Our starting design was a 119-residue nanobody directed at proprotein convertase P from Mycolicibacterium brisbanense.

The target sequence: MRFMCHCRELVSTNATPAPETFSVIGTADEEESLESWAHAAAEYVTAVRNGHRDSWMAQHFSHLPDASDSEVLSDLLTKYLLPHQRLDIICPACGRLWRQDAPGGSAHRSFLPEG

The starting nanobody: QVQLVESGGGLVQAGGTLKLSCAASGSVGEILKMAWYRQAPGKQRELVASINMNDLINYADSVKGRFTISKDNAENTLYLRMNSLKPEDTAVYYCKAAIRYDRDVDIYWGQGTQVTVSS

This is the structural model for those sequences.
């Protein structure tokens, strides 16, 4: 993510040194995401216990038959959390907070520090 | 719905450079994250680099400063430029994408491309 701050600093999430950046998720979205992940993870565990891992994998994943439990659970976490994550970025020059309006969106709004 | 096809692998001498590509084709929805993984024989698959929809990049410690991930959103293509290659980088390199369709996110993996680094 790259944009010009009001102070004329070019802000980039991949700069060296990187600006202070936070991944943010609303509490309602976080609760929904964790519940969805837990439900899907429990279904996966049941499928493994009952000898149905291959059929479960065919329904939910493609092209990687040797995926580990860790890879499966991590991919489920990506599936349910990533769509809700936004960025807060602190301009390294002036300290202005830039908040992304929506996950993956280009629109940002800025906030001034008050003290 | 989506097919990820890696290319650009091959045999290279230590210290050399390769550029991998991963093209997403088919009904490509909204790409939320793309990543490169690698797996050496007898080892677990490991993350090499990732880039998400917010352009946040992450690198494994073993490749920082040597590898560069980038993407072309217009072409739905992920790249990995690998400089200063070492024999330890020898692996099959896989592309992964998390793609959103309406309310659902699906995970896709490519078939892999072999990178072999000789000393």
């Amino acid at each position: 993510m790259r944009f010009m701050c009001h102070c004329r600093e070019l802000v980039s999430t991949n700069a060296t040194p990187a600006p202070e950046t936070f991944s943010v998720i609303g509490t309602a979205d976080e609760e929904e995401s964790l519940e969805s992940w837990a439900h899907a993870a429990a279904e996966y565990v049941t499928a493994v216990r009952n000898g149905h891992r291959d059929s479960w994998m065919a329904q939910h994943f493609s092209h990687l038959p040797d995926a580990s439990d860790s890879e499966v659970l991590s991919d489920l976490l990506t599936k349910y959390l990533l769509p809700h994550q936004r960025l807060d970025i602190i301009c390294p020059a002036c300290g202005r907070l830039w908040r992304q309006d929506a996950p993956g969106g280009s629109a940002h709004r800025s906030f001034l520090p008050e003290g | 719905q989506v097919q990820l096809v890696e290319s650009g692998g091959g045999l290279v001498q230590a210290g050399g450079t390769l550029k991998l590509s991963c093209a997403a084709s088919g009904s490509v929805g909204e790409i939320l994250k793309m990543a490169w993984y690698r797996q050496a024989p007898g080892k677990q698959r490991e993350l090499v680099a990732s880039i998400n929809m917010n352009d946040l990049i992450n690198y494994a410690d073993s490749v920082k400063g040597r590898f560069t991930i980038s993407k072309d959103n217009a072409e739905n293509t992920l790249y990995l430029r690998m400089n200063s290659l070492k024999p330890e980088d020898t692996a099959v390199y896989y592309c992964k994408a998390a793609i959103r369709y309406d309310r659902d996110v699906d995970i896709y993996w490519g078939q892999g491309t072999q990178v072999t680094v000789s000393s």

Every structure and binding effect here was computed, and none was tested by experiment. Numbering runs sequentially along each chain, without an antibody scheme.

The nanobody sat across neighbouring patches of the target. On a helical stretch, its Arg45 and Lys96 formed salt bridges with the target's Glu71 and Asp75, while its Leu32, Lys33, Val105 and Ile107 lay along the surface from Asp75 to Pro83. Nearby, binder residues 53 to 57, in the CDR2 loop, met the target's Met1, Asn14, Leu87, Gln100 and Gly104. Each variant was compared with the parent sequence, meaning the best design up to that point.

## Variant 1: positions 54, 55 and 96

We begin with threonine in place of Asn54, tryptophan in place of Asp55 and tyrosine in place of Lys96. The predicted hold on the target was far looser, with no reliable binding arrangement. Asn54 had hydrogen-bonded to the target's Gln100 and Gly104 backbone, Asp55 had touched Met1, and Lys96 had paired with Asp75. With both patches altered, no single edit could be blamed.

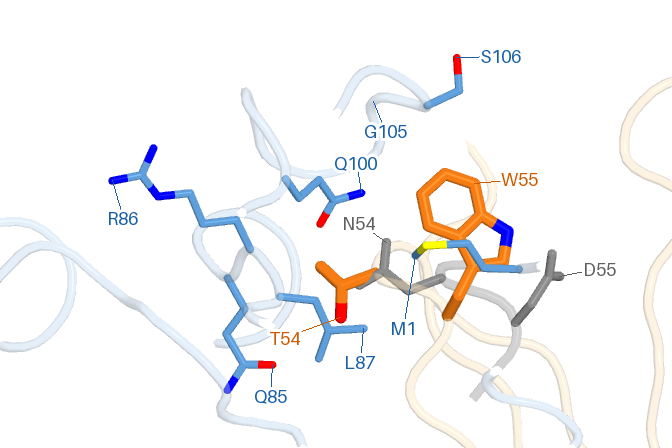
Thr54 and Trp55 near the target's Met1, Leu87 and Gln100, with old side chains gray, new ones orange and target residues blue. The close-ups each come from a single predicted structure, whose polar contacts are dashed; the description keeps to bonds found in a majority of the models.

## Variant 2: positions 96, 105 and 108

The variant with asparagine in place of Lys96, glutamine in place of Val105 and histidine in place of Tyr108 was predicted to bind worse than the parent sequence. Neutral Asn96 only grazed the target's Asp75, and Gln105 still leaned on Lys79 but lost the backbone hydrogen bond. Position 108 remained peripheral. The missing polar links probably mattered.

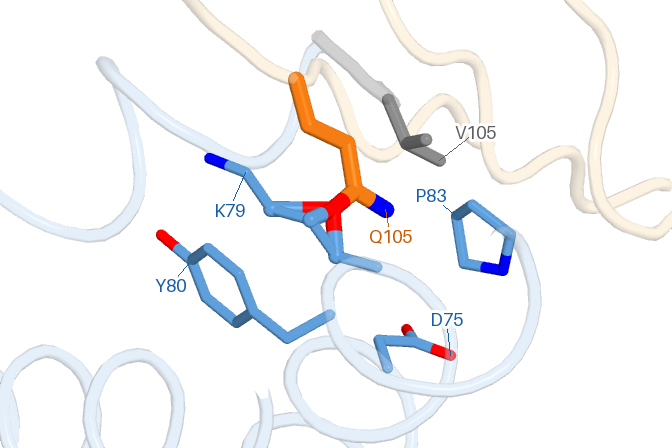
Glutamine in place of Val105, near the target's Lys79 and Pro83.

## Variant 3: positions 53, 54 and 96

Tyrosine in place of Met53, lysine in place of Asn54 and asparagine in place of Lys96 came out far worse in the prediction, without a dependable placement. Met53 had rested against the target's Leu82, Pro83, Pro103 and Gly104. Asn96 had appeared in variant 2 without loss of the pose, so the larger CDR2 side chains likely contributed.

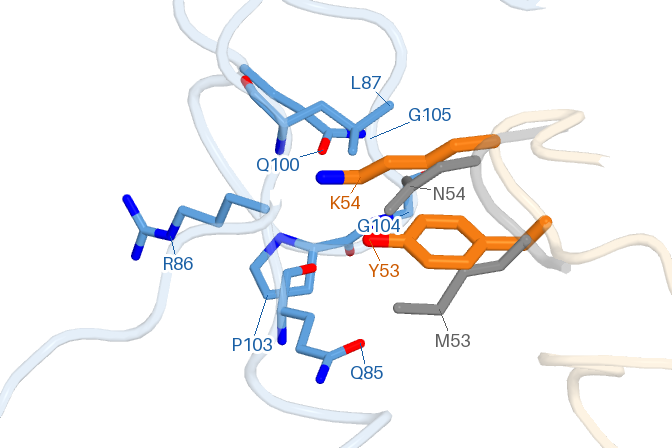
Tyr53 and Lys54, laid onto the earlier design's pose, near the target's Gln100, Pro103 and Gly104.

## Variant 4: positions 54, 56 and 98

Next came tyrosine in place of both Asn54 and Leu56, with glutamine in place of Ala98. The modelled grip was much looser, and the placement uncertain. Leu56 and Ala98 had hardly reached the target, so Asn54 was the only well-connected residue replaced, though any of these bigger side chains could have caused crowding.

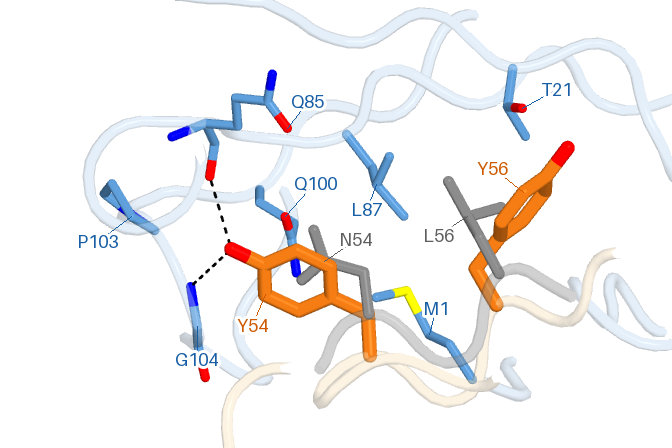
Tyr54 and Tyr56 near the target's Met1, Leu87 and Gln100.

## Variant 5: position 54

Arginine in place of Asn54 was expected to make a far worse binder than the parent sequence. No convincing complex emerged, and this time one edit was responsible. Asparagine's short amide had reached the target's Gln100 and Gly104 while lying against Leu87; a long, positive side chain presumably could not fit that arrangement.

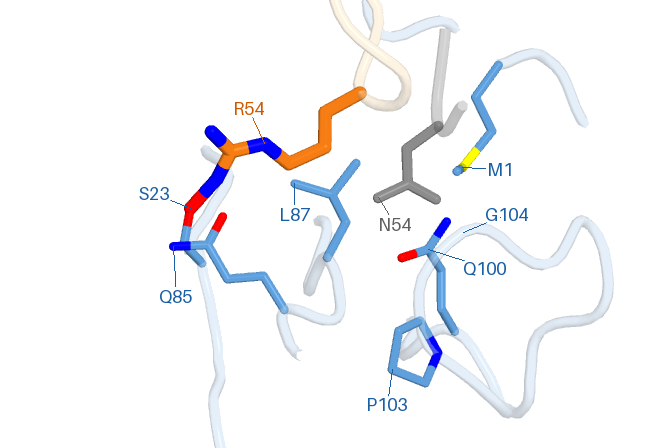
Arginine in place of Asn54, near the target's Leu87, Gln100 and Gly104.

## Variant 6: positions 32, 56 and 96

With aspartate in place of Leu32, phenylalanine in place of Leu56 and threonine in place of Lys96, computed binding was far worse and the pose unresolved. The edits put a charge where leucine had met the target's nonpolar Pro83, and removed the partner of its Asp75. Either could have been costly, as could the added ring.

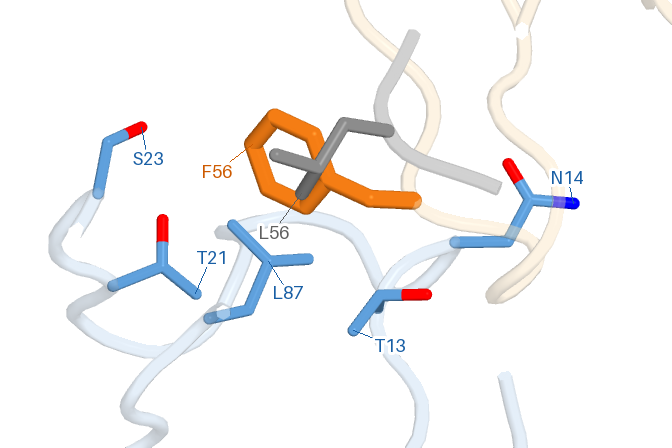
Phenylalanine in place of Leu56, near the target's Asn14, Ser23 and Leu87.

## Variant 7: positions 54, 55 and 96

Here we had valine in place of Asn54, glutamate in place of Asp55 and aspartate in place of Lys96. The predicted hold loosened greatly, leaving no trustworthy pose. Valine's side chain could not reproduce asparagine's hydrogen bonds, and Asp96 would be expected to repel the target's Asp75.

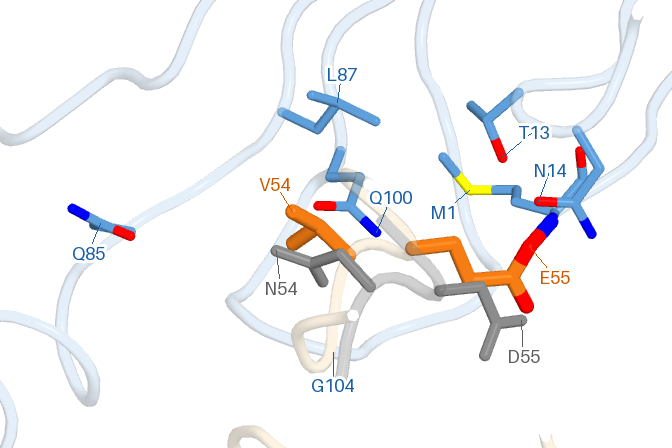
Val54 and Glu55 near the target's Met1, Asn14 and Gln100.

## Variant 8: positions 54, 55 and 105

The variant carrying glutamate in place of Asn54, tyrosine in place of Asp55 and asparagine in place of Val105 was modelled as a much poorer binder than the parent sequence. It found no settled position. Lys96 was intact, so keeping that charge was not enough when the residues facing the target's Gln100, Met1 and Lys79 all changed.

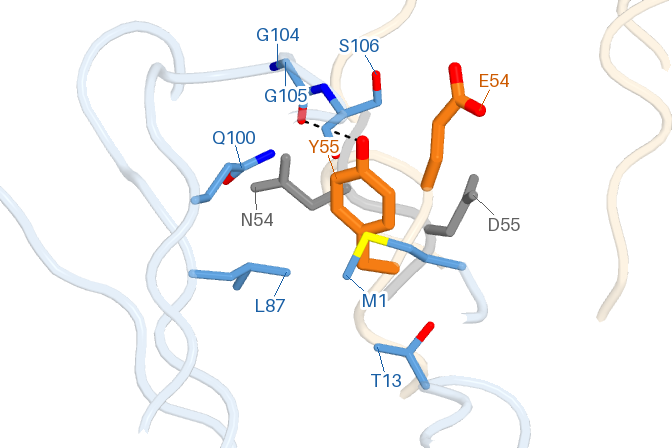
Glu54 and Tyr55 near the target's Met1, Gln100 and Gly104.

## Variant 9: position 55

Glutamate in place of Asp55 was predicted to be about equivalent to the parent sequence, which stayed unchanged. Glu55 kept the charge, the contact with the target's Met1 and the backbone hydrogen bond to Asn14. An added bond to the Met1 backbone brought no clear benefit. This tolerance suggested that variant 7 had suffered from its other edits.

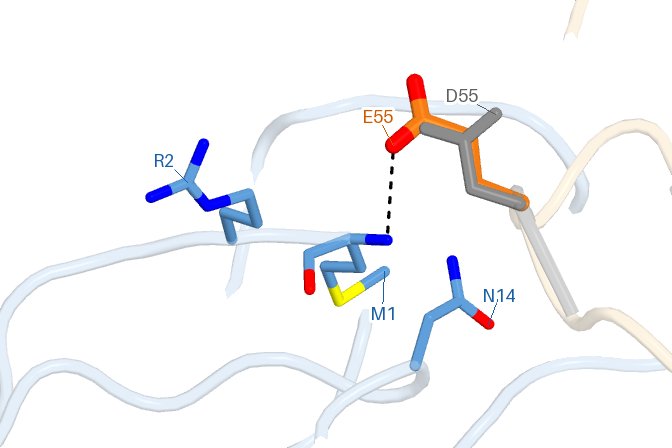
Glutamate in place of Asp55, near the target's Met1, Arg2 and Asn14.

## Variant 10: position 56

The next edit was arginine in place of Leu56, and the predicted hold became tighter. Leucine had only brushed the target's Asn14 and Ser23. Arginine lay against Leu87 and hydrogen-bonded to the Thr13 backbone, so its long chain and polar tip apparently put an underused position to work. Arg56 was carried forward in the new parent sequence.

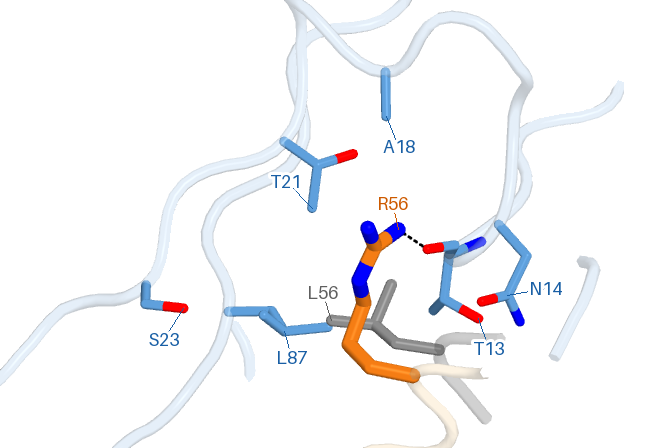
Arginine in place of Leu56, near the target's Thr13, Asn14 and Leu87.

## Variant 11: positions 53, 55 and 57

Glutamate in place of Met53, serine in place of Asp55 and leucine in place of Ile57 gave a worse predicted binder than the parent sequence. The nanobody shifted, and all the edited residues largely withdrew from the target. Backbone hydrogen bonds to its Thr13 and Asn14 disappeared, as did the bond from binder Asn54 to Gly104. Gains along the helical stretch apparently did not compensate.

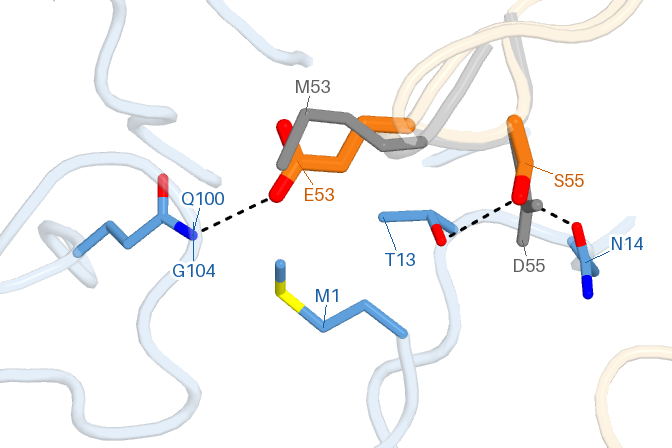
Glu53 and Ser55 near the target's Met1, Asn14 and Gly104, with the old binder laid onto the new pose.

## Variant 12: positions 52, 53 and 54

Threonine in place of Asn52, glutamine in place of Met53 and aspartate in place of Asn54 came out better in the prediction. Thr52 gave up contact with the target's Leu82, which binder Leu32 and Lys33 now met. Gln53 retained only Gly104. Asp54, close to asparagine in size, kept the hydrogen bond to Gln100 and nestled against Met1 and Gly104.

Several bonds vanished, including that from Arg56 to the target's Thr13, so the contacts did not readily explain the gain. No edit could be credited alone, and all three entered the parent sequence.

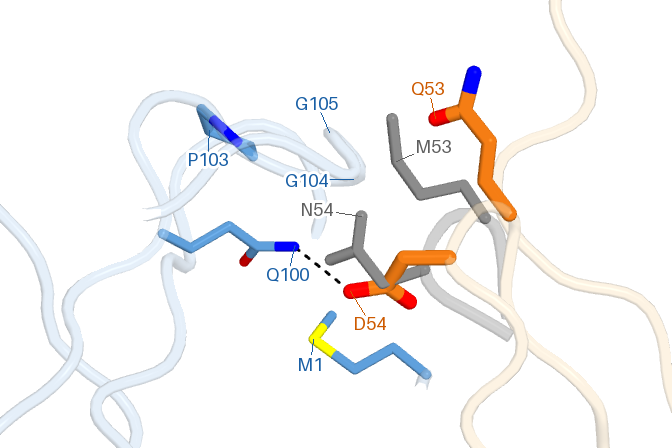
Gln53 and Asp54 near the target's Met1, Gln100 and Gly104, with the old binder laid onto the new pose.

## Variant 13: positions 56, 57 and 96

We then had lysine in place of Arg56, tyrosine in place of Ile57 and glycine in place of Lys96. The expected hold was far looser, with no credible pose. The old residues had engaged the target's Leu87, Asn14 and Asp75, respectively. Lysine preserved the charge at 56, whereas glycine left nothing to pair with Asp75, a plausible contributor.

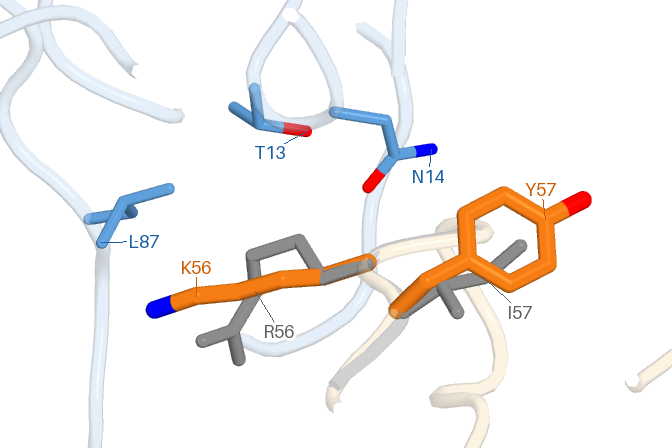
Lys56 and Tyr57, laid onto the earlier design's pose, near the target's Thr13, Asn14 and Leu87.

## Variant 14: positions 96, 105 and 108

The variant with arginine in place of Lys96, tyrosine in place of Val105 and valine in place of Tyr108 was computed to bind far worse than the parent sequence. Its placement was unreliable despite the retained positive charge. Arginine's different shape may not have suited the target's Asp75, or tyrosine may have crowded Lys79 and Pro83, where valine had fitted.

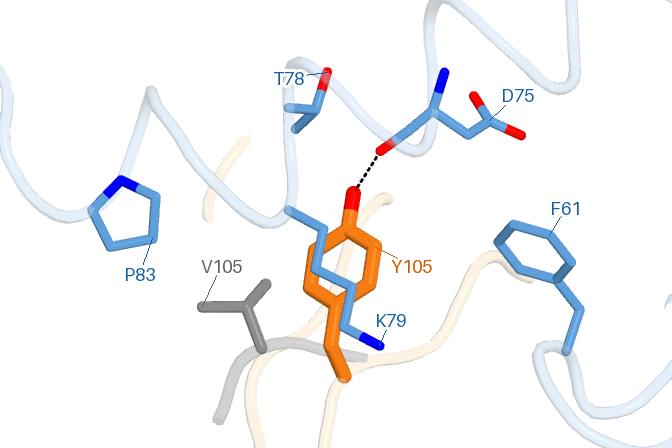
Tyrosine in place of Val105, near the target's Thr78, Lys79 and Pro83.

## Variant 15: position 107

Asparagine in place of Ile107 made predicted binding far worse. Isoleucine had lain against the target's Asp75 and Thr78, which asparagine scarcely reached. The nanobody shifted, and its Leu32, Asp54 and Asp55 lost contacts too. Even polar helix residues expose carbon surface, and covering it apparently helped seat the whole binder.

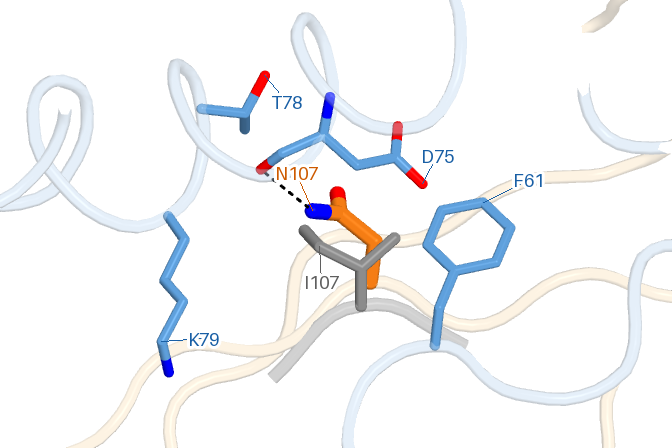
Asparagine in place of Ile107, near the target's Phe61, Asp75 and Thr78.

## Variant 16: position 107

With serine in place of Ile107, the modelled hold was much looser. Ser107 touched the target's Asp75 and gained a backbone hydrogen bond to His63, but lost Thr78. Farther away, binder Gln53 and Asp54 left Gly104, and the bond to Gln100 broke. Again, a polar side chain seemed a poor substitute for nonpolar bulk.

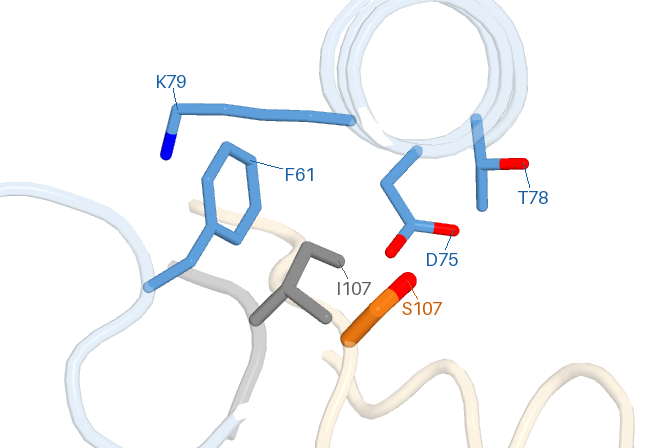
Serine in place of Ile107, near the target's Phe61, Asp75 and Thr78.

## Variant 17: position 57

The variant with histidine in place of Ile57 was predicted to bind about as well as the parent sequence, and was not carried forward. Histidine kept both the contact with the target's Asn14 and the hydrogen bond to it. That bond came from the binder's backbone, which probably explained why such a different side chain could serve.

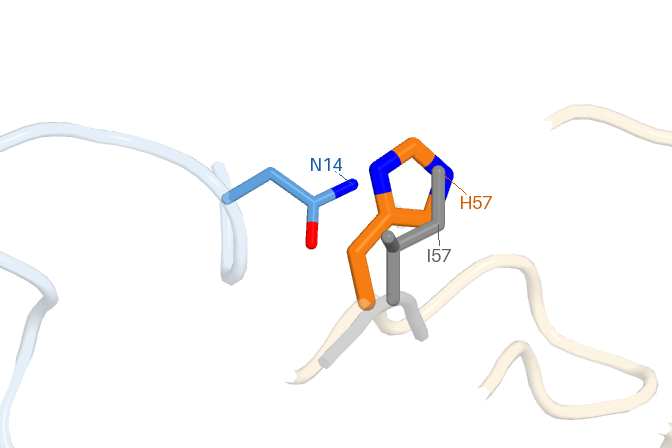
Histidine in place of Ile57, beside the target's Asn14.

## Variant 18: position 54

Histidine in place of Asp54 came out far worse in the prediction. His54 still bonded to the target's Gln100, traded Gly104 for Leu87, and gained backbone hydrogen bonds with Met1 and Thr13. However, binder Asp55 and Ile57 lost their bonds to Asn14. The ring seemed to win contacts at its neighbours' expense.

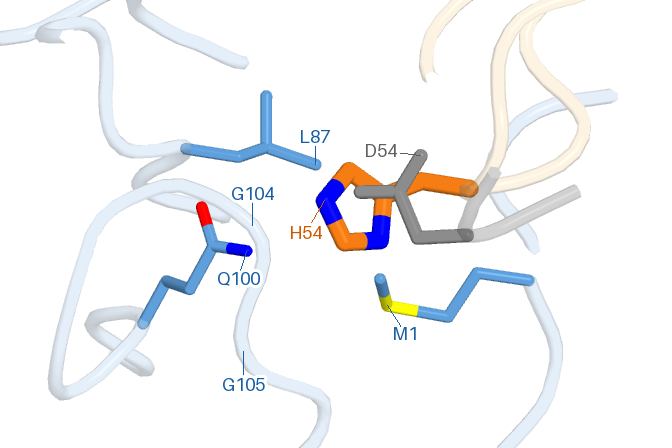
Histidine in place of Asp54, near the target's Met1, Leu87 and Gln100.

## Variant 19: positions 32, 98 and 107

This variant had isoleucine in place of both Leu32 and Ala98, with threonine in place of Ile107. The predicted hold was far looser, and no clear pose emerged. All these positions had faced the target between Asp75 and Pro83. Thr107 echoed the earlier polar replacements, although reshaping at 32 or added bulk at 98 could also have contributed.

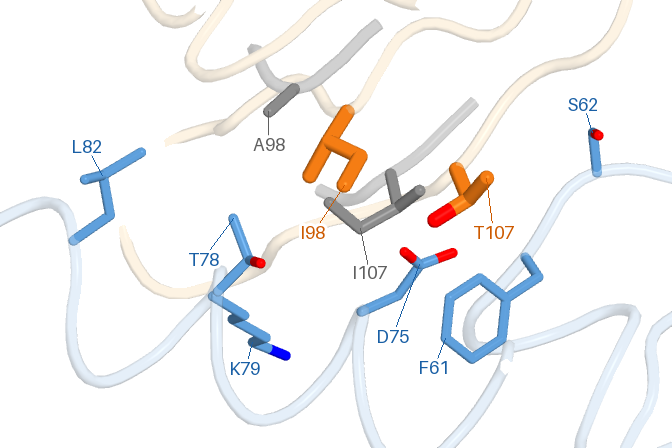
Ile98 and Thr107 near the target's Asp75, Thr78 and Leu82.

## What the predictions favored

The best design overall was variant 12, carrying Thr52, Gln53, Asp54 and Arg56. It had a confidently modelled interface and was predicted to bind far better than the starting nanobody.

Its sequence: QVQLVESGGGLVQAGGTLKLSCAASGSVGEILKMAWYRQAPGKQRELVASITQDDRINYADSVKGRFTISKDNAENTLYLRMNSLKPEDTAVYYCKAAIRYDRDVDIYWGQGTQVTVSS

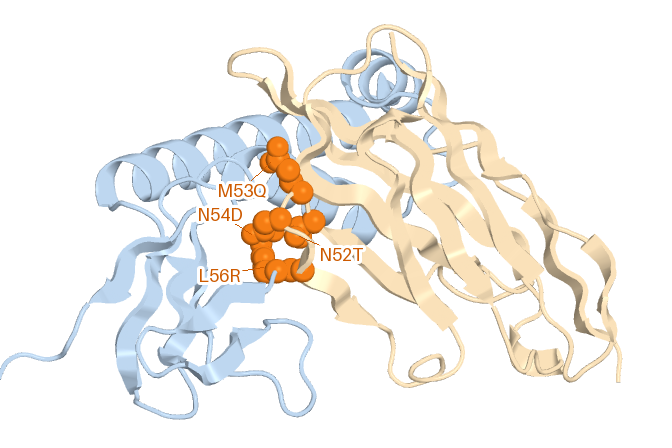
The final complex, with the target pale blue, the binder pale orange and side chains that differ from the start as orange spheres.

Along the target's helical stretch, the predictions favored nonpolar bulk framed by complementary charges. Binder Ile107 covered Asp75 and Thr78, while Leu32 and Val105 lay along Lys79, Leu82 and Pro83. Every variant that replaced Lys96, the partner of Asp75, fared worse, although that edit was never isolated. Binder Arg45, Arg103 and Asp106 formed salt bridges with the target's Glu71, Glu32 and Lys79, and Trp109 met His63, Leu64 and Asp75, but none of these binder positions was varied.

In CDR2, the predictions favored a short polar residue at 54, aspartate or asparagine, facing the target's Gln100, and arginine at 56 reaching Leu87. Glutamate at 55 and histidine at 57 were each tolerated, with the backbone bonds to the target's Asn14 intact. The clearest things to avoid were large side chains at 54, small polar ones at 107, and new contacts gained by unseating the rest of the loop.